Point changes in a nanobody against a Rhodospirillales sporadic carbohydrate cluster protein

The target is a sporadic carbohydrate cluster protein of the LIC12192 family, from Rhodospirillales.

Target sequence: MPEAADRHGLRGYIGSRPYYGLRTPQHIQNLVIRNFCAKQGKTFLLSATEYAMNNCYMVLERIFDELPVLEGIVLYSLFMLPTERNRRAKLWGKLCMHGGVLYTAVEDYTVKTEDDIRRIETIWRLHETIPHCPKAVSRYE

Starting nanobody, numbered sequentially along the chain: EVQLVESGGGVVQPGGSLRLSCVASRIPVRNSQMAWYRQTPGNQRDWLATILSSGKTYYADSVKGRFTVSRDNAKNTVYLQMNSLRPEDTALYYCRDQIYDYWGQGTLVTVSS

Every structure here is predicted, and every verdict on binding is computed from how the modelled interface scores; nothing has been measured.

Engineered into the starting design, which serves as the first template, the Gln98Tyr mutation is predicted to tighten binding to the target. Residue 98 lies in CDR3, the nanobody's third binding loop. Gln98 hydrogen-bonds through its side chain to the backbone of the target's Met97 and packs against the target's Gly99. Tyr98 keeps both contacts, extends the packing to the target's Met97 and His98, and adds a hydrogen bond from its own backbone to the target's Lys112. A likely reason is that tyrosine offers a broad aromatic surface while remaining able to hydrogen-bond. The swap is carried forward, and the Tyr98 design becomes the template.

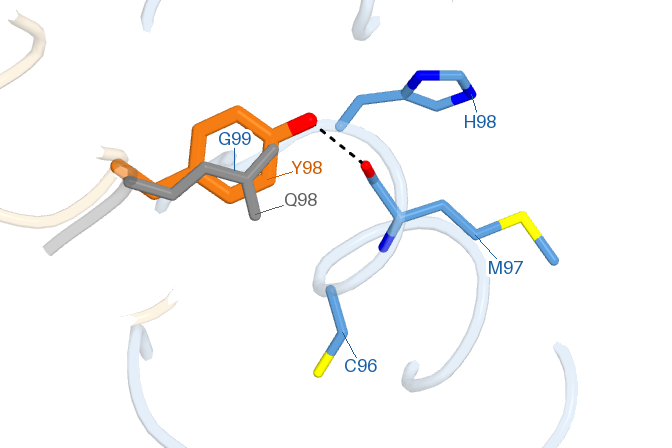
Close-up of Gln98Tyr, with the old side chain in gray, the new one in orange and the target's Cys96, Met97, His98 and Gly99 in blue. These views use one predicted model apiece and draw its polar contacts as dashes; the text counts only contacts that most of the models share.

Leu52Phe on the binder: predicted binding is far down against the template. Leu52 sits in CDR2, the second binding loop, and packs on the target's Cys96 and Glu114. With Phe52 the model no longer settles on a trustworthy arrangement of the two proteins, so there are no new contacts to compare. Phenylalanine is larger than leucine, and the extra bulk may not fit here. The template keeps Leu52.

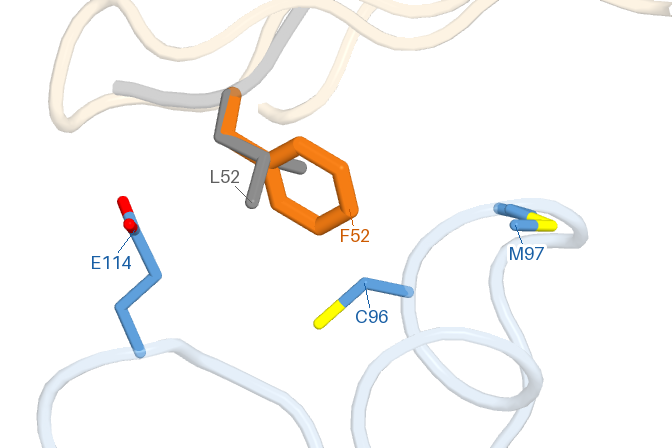
Close-up of Leu52Phe, with the variant laid onto the earlier design's pose near the target's Cys96, Met97 and Glu114.

It would seem that Asp101Ile leaves predicted affinity for the target far lower. Asp101 is a CDR3 residue with no lasting contact to the target in this template. The isoleucine mutant gives no reliable pose, so the contacts do not explain the size of the drop. One plain difference is that the swap replaces a negative charge with a greasy side chain, in a region where the target's Arg7 is nearby. Asp101 stays in the template.

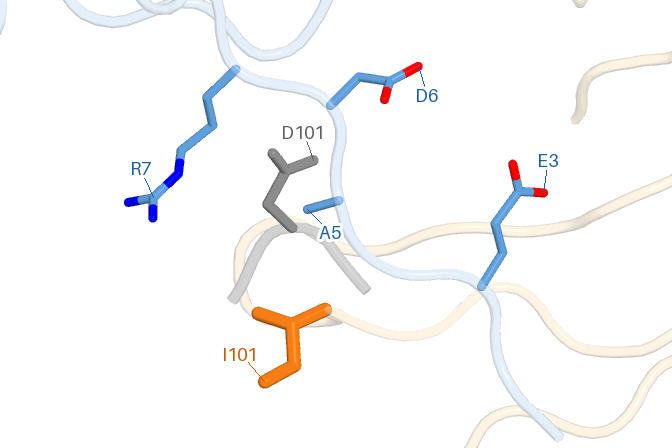
Close-up of Asp101Ile, with the variant laid onto the earlier design's pose near the target's Glu3, Ala5, Asp6 and Arg7.

Engineered into the template, the Tyr98His mutation is predicted to preserve binding to the target, with no clear change either way. Tyr98 hydrogen-bonds to the backbone of the target's Met97 and packs on its Met97, His98 and Gly99. His98 of the binder instead hydrogen-bonds to the backbone of the target's Cys96 and Gly99, and packs on the target's His98 and Gly99. The bond from the binder's own backbone to Lys112 remains. The whole pose shifts, and the binder's Arg96 gains a hydrogen bond to the backbone of the target's His98. Histidine is also an aromatic ring that can hydrogen-bond, which may be why the exchange comes out even. The template is unchanged and retains Tyr98.

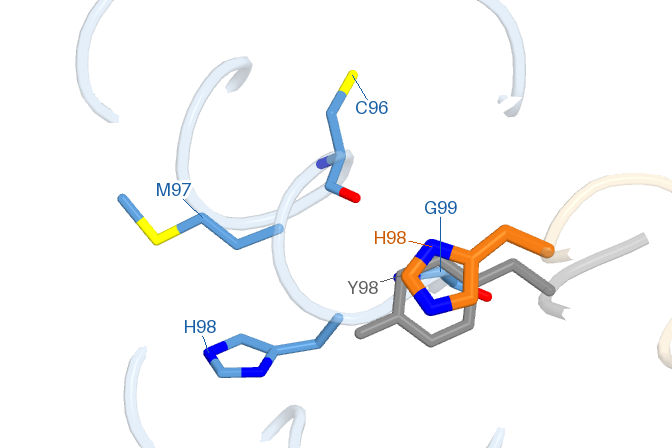
Close-up of Tyr98His beside the target's Cys96, Met97, His98 and Gly99.

Leu52Ile on the binder: predicted binding is down against the template. Ile52 still packs on the target's Cys96 and Glu114, as Leu52 does. The recorded loss is elsewhere, where Tyr98 gives up its backbone hydrogen bond to the target's Lys112. Isoleucine has the same size and greasiness as leucine but a different branching, so shape may matter at this position, though the contacts alone do not settle it. Leu52 is retained.

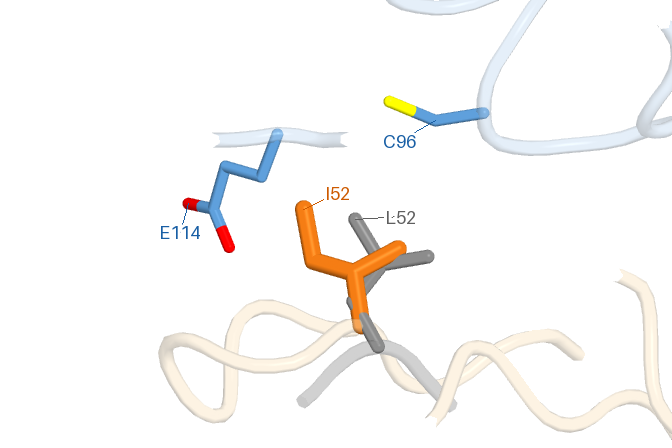
Close-up of Leu52Ile beside the target's Cys96 and Glu114.

It would seem that Ile99Asn leaves predicted affinity for the target higher. Ile99, in CDR3, only grazes the target's Lys112 and Thr113, and Asn99 makes no lasting contact at all. The differences appear around it. The binder's Gln33 now hydrogen-bonds to the backbone of the target's Cys96, Arg96 does the same to the backbone of Pro68, and Asp101 packs on Arg7. In exchange, Ser53 loses its hydrogen bond to the target's Glu114, Ser54 loses the one made by its backbone to the same residue, and Tyr58 no longer packs on Gly93. The benefit therefore looks indirect, and why asparagine brings it about is not clear from the contacts. The swap is carried forward, so the template now holds both Tyr98 and Asn99.

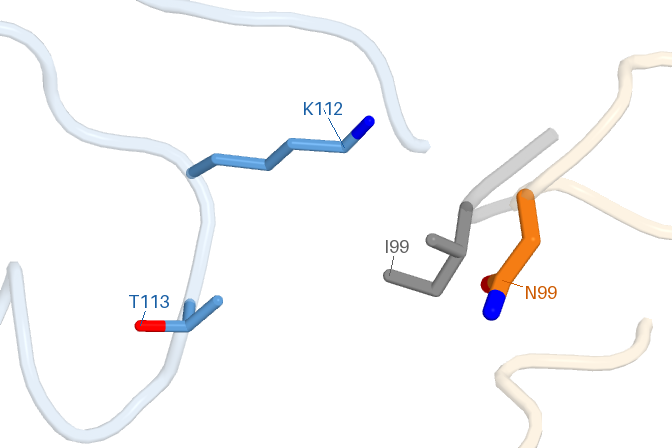
Close-up of Ile99Asn beside the target's Lys112 and Thr113.

Engineered into the new template, the Tyr98Phe mutation is predicted to loosen binding to the target by a wide margin. Phe98 still packs on the target's His98 and Gly99, but it loses both the hydrogen bond to the backbone of Met97 and the packing on that residue. Arg96 also loses its bond to the backbone of Pro68, and Asp101 its packing on Arg7, while Tyr58 regains contact with Gly93. Phenylalanine is tyrosine without the hydroxyl, so the missing polar group is a probable cause. Tyr98 remains.

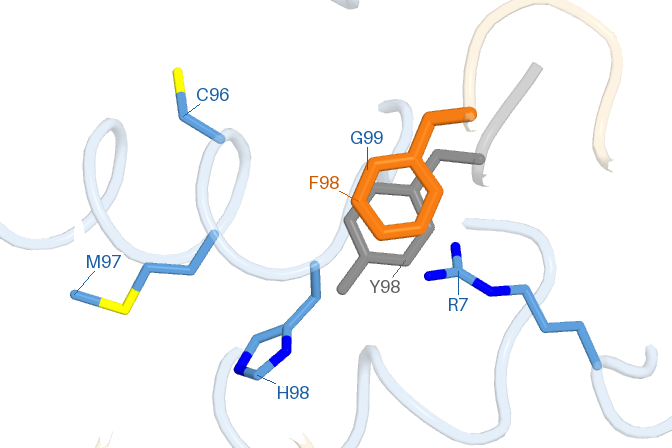
Close-up of Tyr98Phe beside the target's Arg7, Cys96, Met97, His98 and Gly99.

Tyr102Leu on the binder: predicted binding is down against the template. Tyr102, near the end of CDR3, packs on the target's Pro2, whereas Leu102 makes no steady contact. The disturbance spreads to its neighbors, as Arg96 loses its bond to the backbone of Pro68 and Asp101 stops packing on Arg7. Tyr58 gains packing on Gly93, which does not make up the difference. Leucine lacks the aromatic ring that tyrosine lays against the proline, a plausible reason for the loss. The template keeps Tyr102.

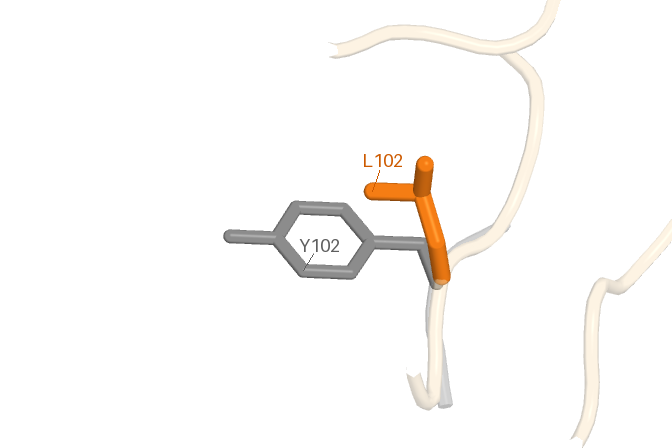
Close-up of Tyr102Leu, with the old binder laid onto the new pose and no target residue close enough to be drawn.

It would seem that Asp101Gly leaves predicted affinity for the target lower. In this template Asp101 packs on the target's Ala5 and Arg7 and forms a salt bridge with Arg7. Gly101 has no side chain to do either and makes only marginal contact with the target's Asp6. The binder's Arg96 moves into packing range of Arg7, but two positive side chains are poor partners. Loss of the charge pair is the likeliest explanation, and Asp101 stays.

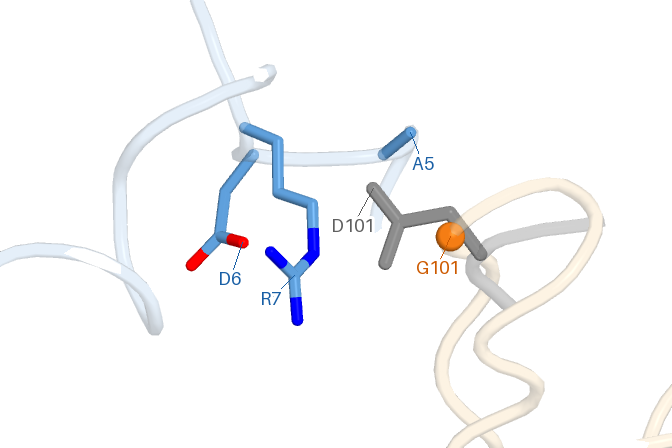
Close-up of Asp101Gly beside the target's Ala5, Asp6 and Arg7.

Engineered into the template, the Asp101Val mutation is predicted to loosen binding to the target severely. The salt bridge to the target's Arg7 cannot form with valine, and the model finds no dependable pose for this mutant. An uncharged, greasy side chain seems ill suited to a spot beside an arginine. The template does not change.

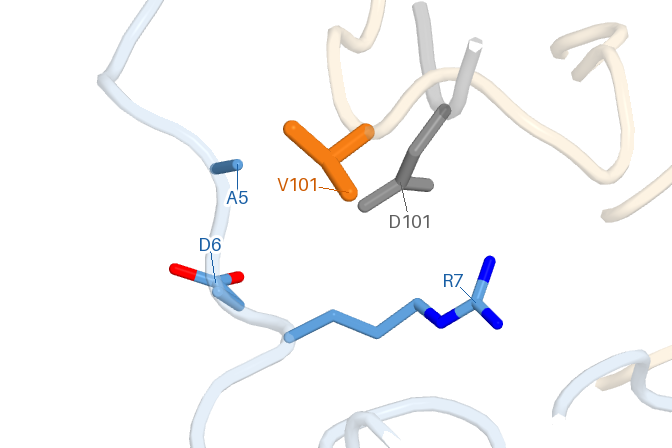
Close-up of Asp101Val beside the target's Ala5, Asp6 and Arg7.

Tyr98Trp on the binder: predicted binding is far down against the template. Tyr98 holds the backbone of the target's Met97 and packs on Met97, His98 and Gly99. For Trp98 no convincing pose emerges, so its contacts cannot be read. Tryptophan is aromatic and has a polar group, but it is bulkier than tyrosine, and size is the simplest suspect. Tyr98 is kept.

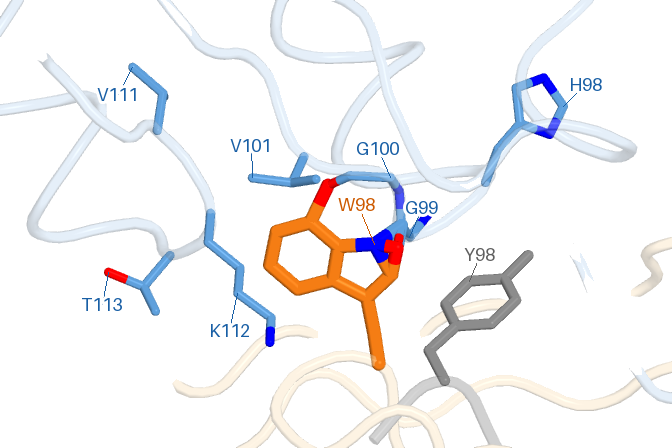
Close-up of Tyr98Trp, with the target's His98, Gly99, Gly100, Val101, Val111, Lys112 and Thr113 drawn.

It would seem that Tyr102Trp leaves predicted affinity for the target much lower. Trp102 loses the packing on the target's Pro2 and finds no steady replacement. Arg96 again drops its bond to the backbone of Pro68, and Asp101 its packing on Arg7; Ser54 gains a backbone hydrogen bond to Glu114. An aromatic ring is evidently not enough by itself, and tryptophan's greater size may be what displaces the loop. Tyr102 stays in the template.

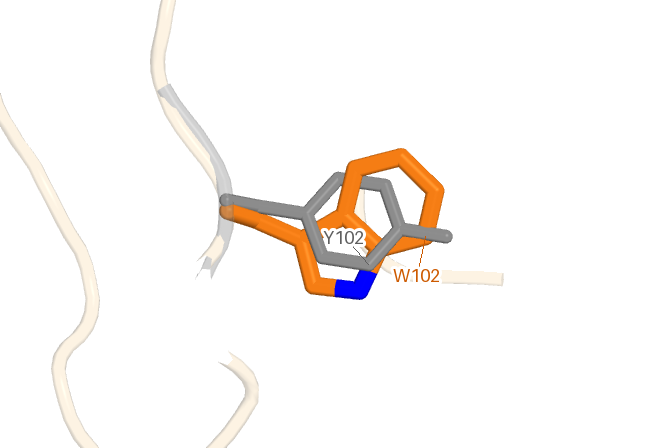
Close-up of Tyr102Trp, with the old binder laid onto the new pose and no target residue close enough to be drawn.

Engineered into the template, the Asp101Arg mutation is predicted to loosen binding to the target. Asp101's salt bridge with the target's Arg7 and its packing on Ala5 and Arg7 all disappear, and Arg101 settles on nothing. Arg96 loses its hydrogen bond to the backbone of Pro68 as well. The swap sets a positive charge where the target already has one, so repulsion probably contributes. The template retains Asp101.

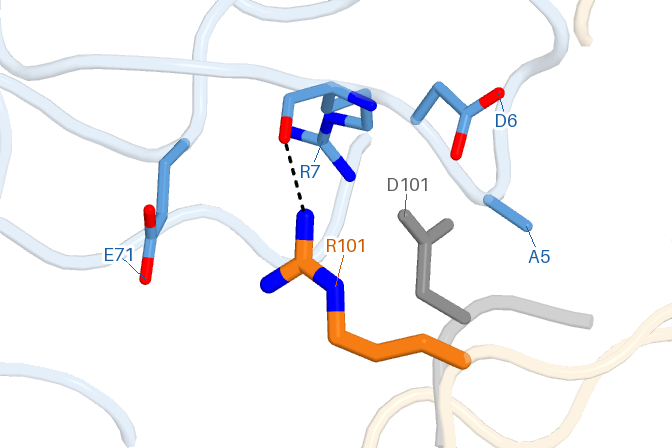
Close-up of Asp101Arg beside the target's Ala5, Asp6, Arg7 and Glu71.

Tyr102Asp on the binder: predicted binding is down against the template. Asp102 has no steady contact with the target, so the packing on Pro2 is gone. The knock-on changes match those of the leucine mutant: Arg96 releases the backbone of Pro68, Asp101 stops packing on Arg7, and Tyr58 packs on Gly93. A small charged side chain cannot replace an aromatic ring against a proline, which fits the result. Tyr102 is retained.

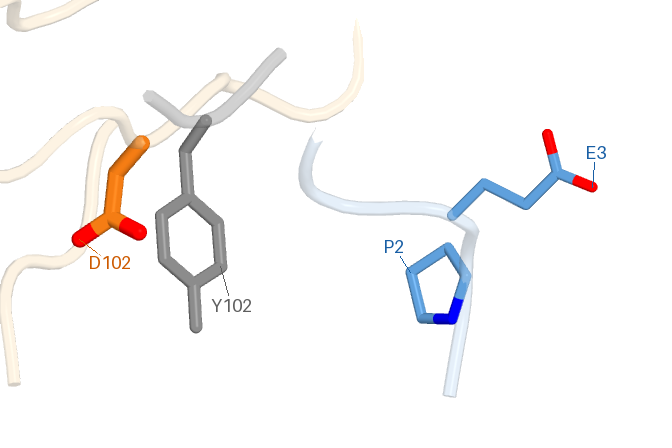
Close-up of Tyr102Asp beside the target's Pro2 and Glu3.

It would seem that Leu52Tyr leaves predicted affinity for the target far lower. Leu52 packs on the target's Cys96 and Glu114, and the tyrosine mutant yields no pose worth trusting. As with phenylalanine at this position, a large ring is probably too big for the space leucine fills, and the added hydroxyl brings no visible rescue. Leu52 remains.

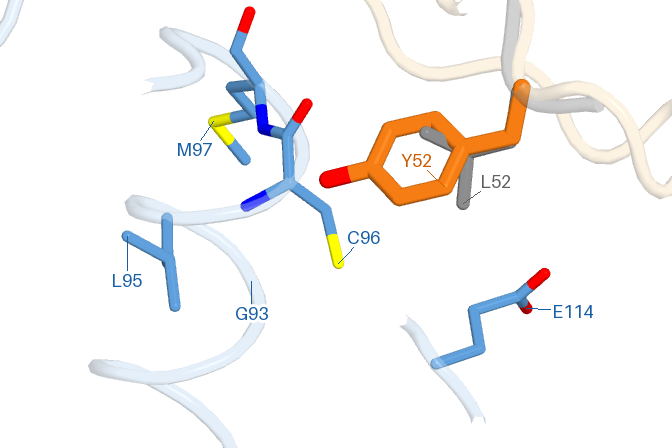
Close-up of Leu52Tyr, with the variant laid onto the earlier design's pose near the target's Gly93, Leu95, Cys96, Met97 and Glu114.

Engineered into the template, the Arg96Glu mutation is predicted to loosen binding to the target drastically. Arg96, at the start of CDR3, hydrogen-bonds to the backbone of the target's Pro68 while lying close to the like-charged Arg7. Glutamate would remove that clash of charges, yet the mutant has no reliable pose. Losing the bond to Pro68 may outweigh the better charge match, but without a pose this remains a guess. Arg96 stays.

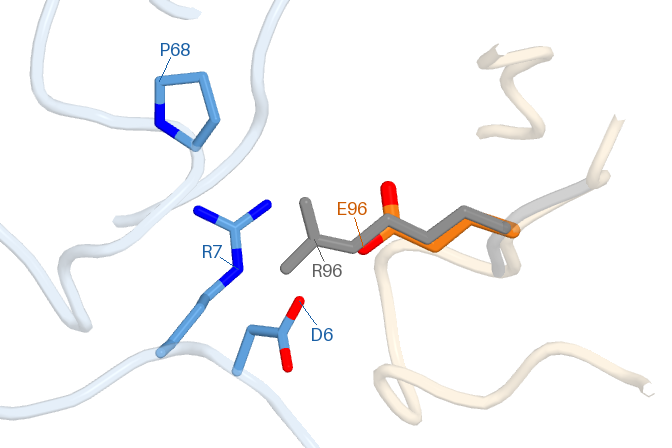
Close-up of Arg96Glu, with the variant laid onto the earlier design's pose near the target's Asp6, Arg7 and Pro68.

Asn31Ser on the binder: predicted binding is flat against the template. Residue 31 is in CDR1, the first binding loop, and neither asparagine nor serine holds a steady contact with the target. The one change is that the binder's Trp103 now packs on the target's Ala4. Exchanging one small polar side chain for another away from the contact surface would be expected to matter little. The template keeps Asn31.

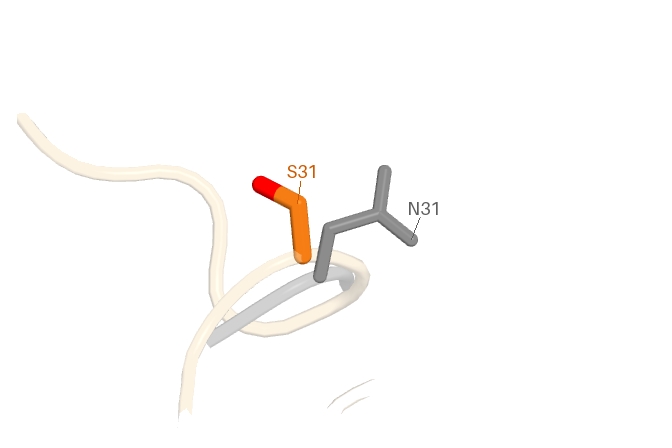
Close-up of Asn31Ser, where no target residue is close enough to be drawn.

It would seem that Thr50Ile leaves predicted affinity for the target far lower. Thr50, in CDR2, hydrogen-bonds through its side chain to the backbone of the target's Met97 and packs on the same residue. Isoleucine is similar in shape but has no hydroxyl, so it cannot make that bond, and the mutant has no confident arrangement. The lost polar contact is the probable reason. Thr50 is kept.

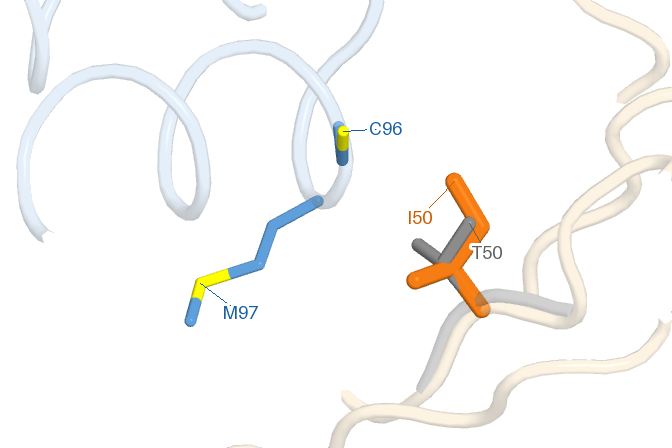
Close-up of Thr50Ile, with the variant laid onto the earlier design's pose near the target's Cys96 and Met97.

The best design is therefore the starting nanobody with Gln98Tyr + Ile99Asn, predicted to bind far better than the start.

Best design: EVQLVESGGGVVQPGGSLRLSCVASRIPVRNSQMAWYRQTPGNQRDWLATILSSGKTYYADSVKGRFTVSRDNAKNTVYLQMNSLRPEDTALYYCRDYNYDYWGQGTLVTVSS

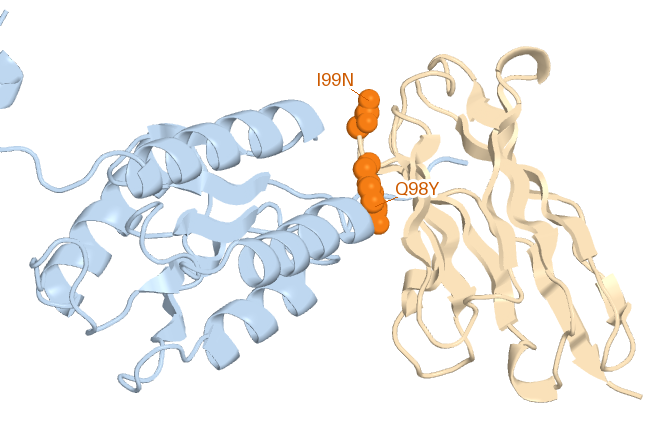
The whole final complex, with the target in pale blue, the binder in pale orange and the side chains that differ from the start as orange spheres.

The predictions favor a binder that grips the target's helical stretch around Cys96, Met97 and His98 with side chains that are both well sized and able to hydrogen-bond. Position 98 wants a medium aromatic ring with a polar group: tyrosine and histidine come out level, whereas phenylalanine, lacking the polar group, and tryptophan, larger, both fall far behind. Thr50 supports the same stretch, and the one swap tried there argues for keeping its hydroxyl. Position 52 favors leucine, with isoleucine somewhat worse and large aromatic rings much worse.

Around the target's Arg7, position 101 wants a negative charge. Glycine and arginine are predicted to weaken binding, and the greasy isoleucine and valine do so more heavily, although isoleucine was tried before the salt bridge to Arg7 had appeared. Arg96 is best left alone, on the evidence of a single charge reversal. Position 102 favors tyrosine against the target's Pro2; leucine, aspartate and tryptophan all lose that contact, so neither grease, charge nor a bigger ring substitutes for it.

Residues that scarcely touch the target still deserve attention. Asparagine at position 99 is predicted to help through changes elsewhere in the interface, while serine at position 31 makes no clear difference. Gln33, Arg45, Trp47 and Tyr58 also contact the target in the best model, but no swap tested them, so their importance is inferred from contacts alone. What to avoid, on these predictions, is oversized rings at positions 52, 98 and 102, greasy or positive side chains at 101, and the loss of hydrogen-bonding groups that face the backbone of Met97.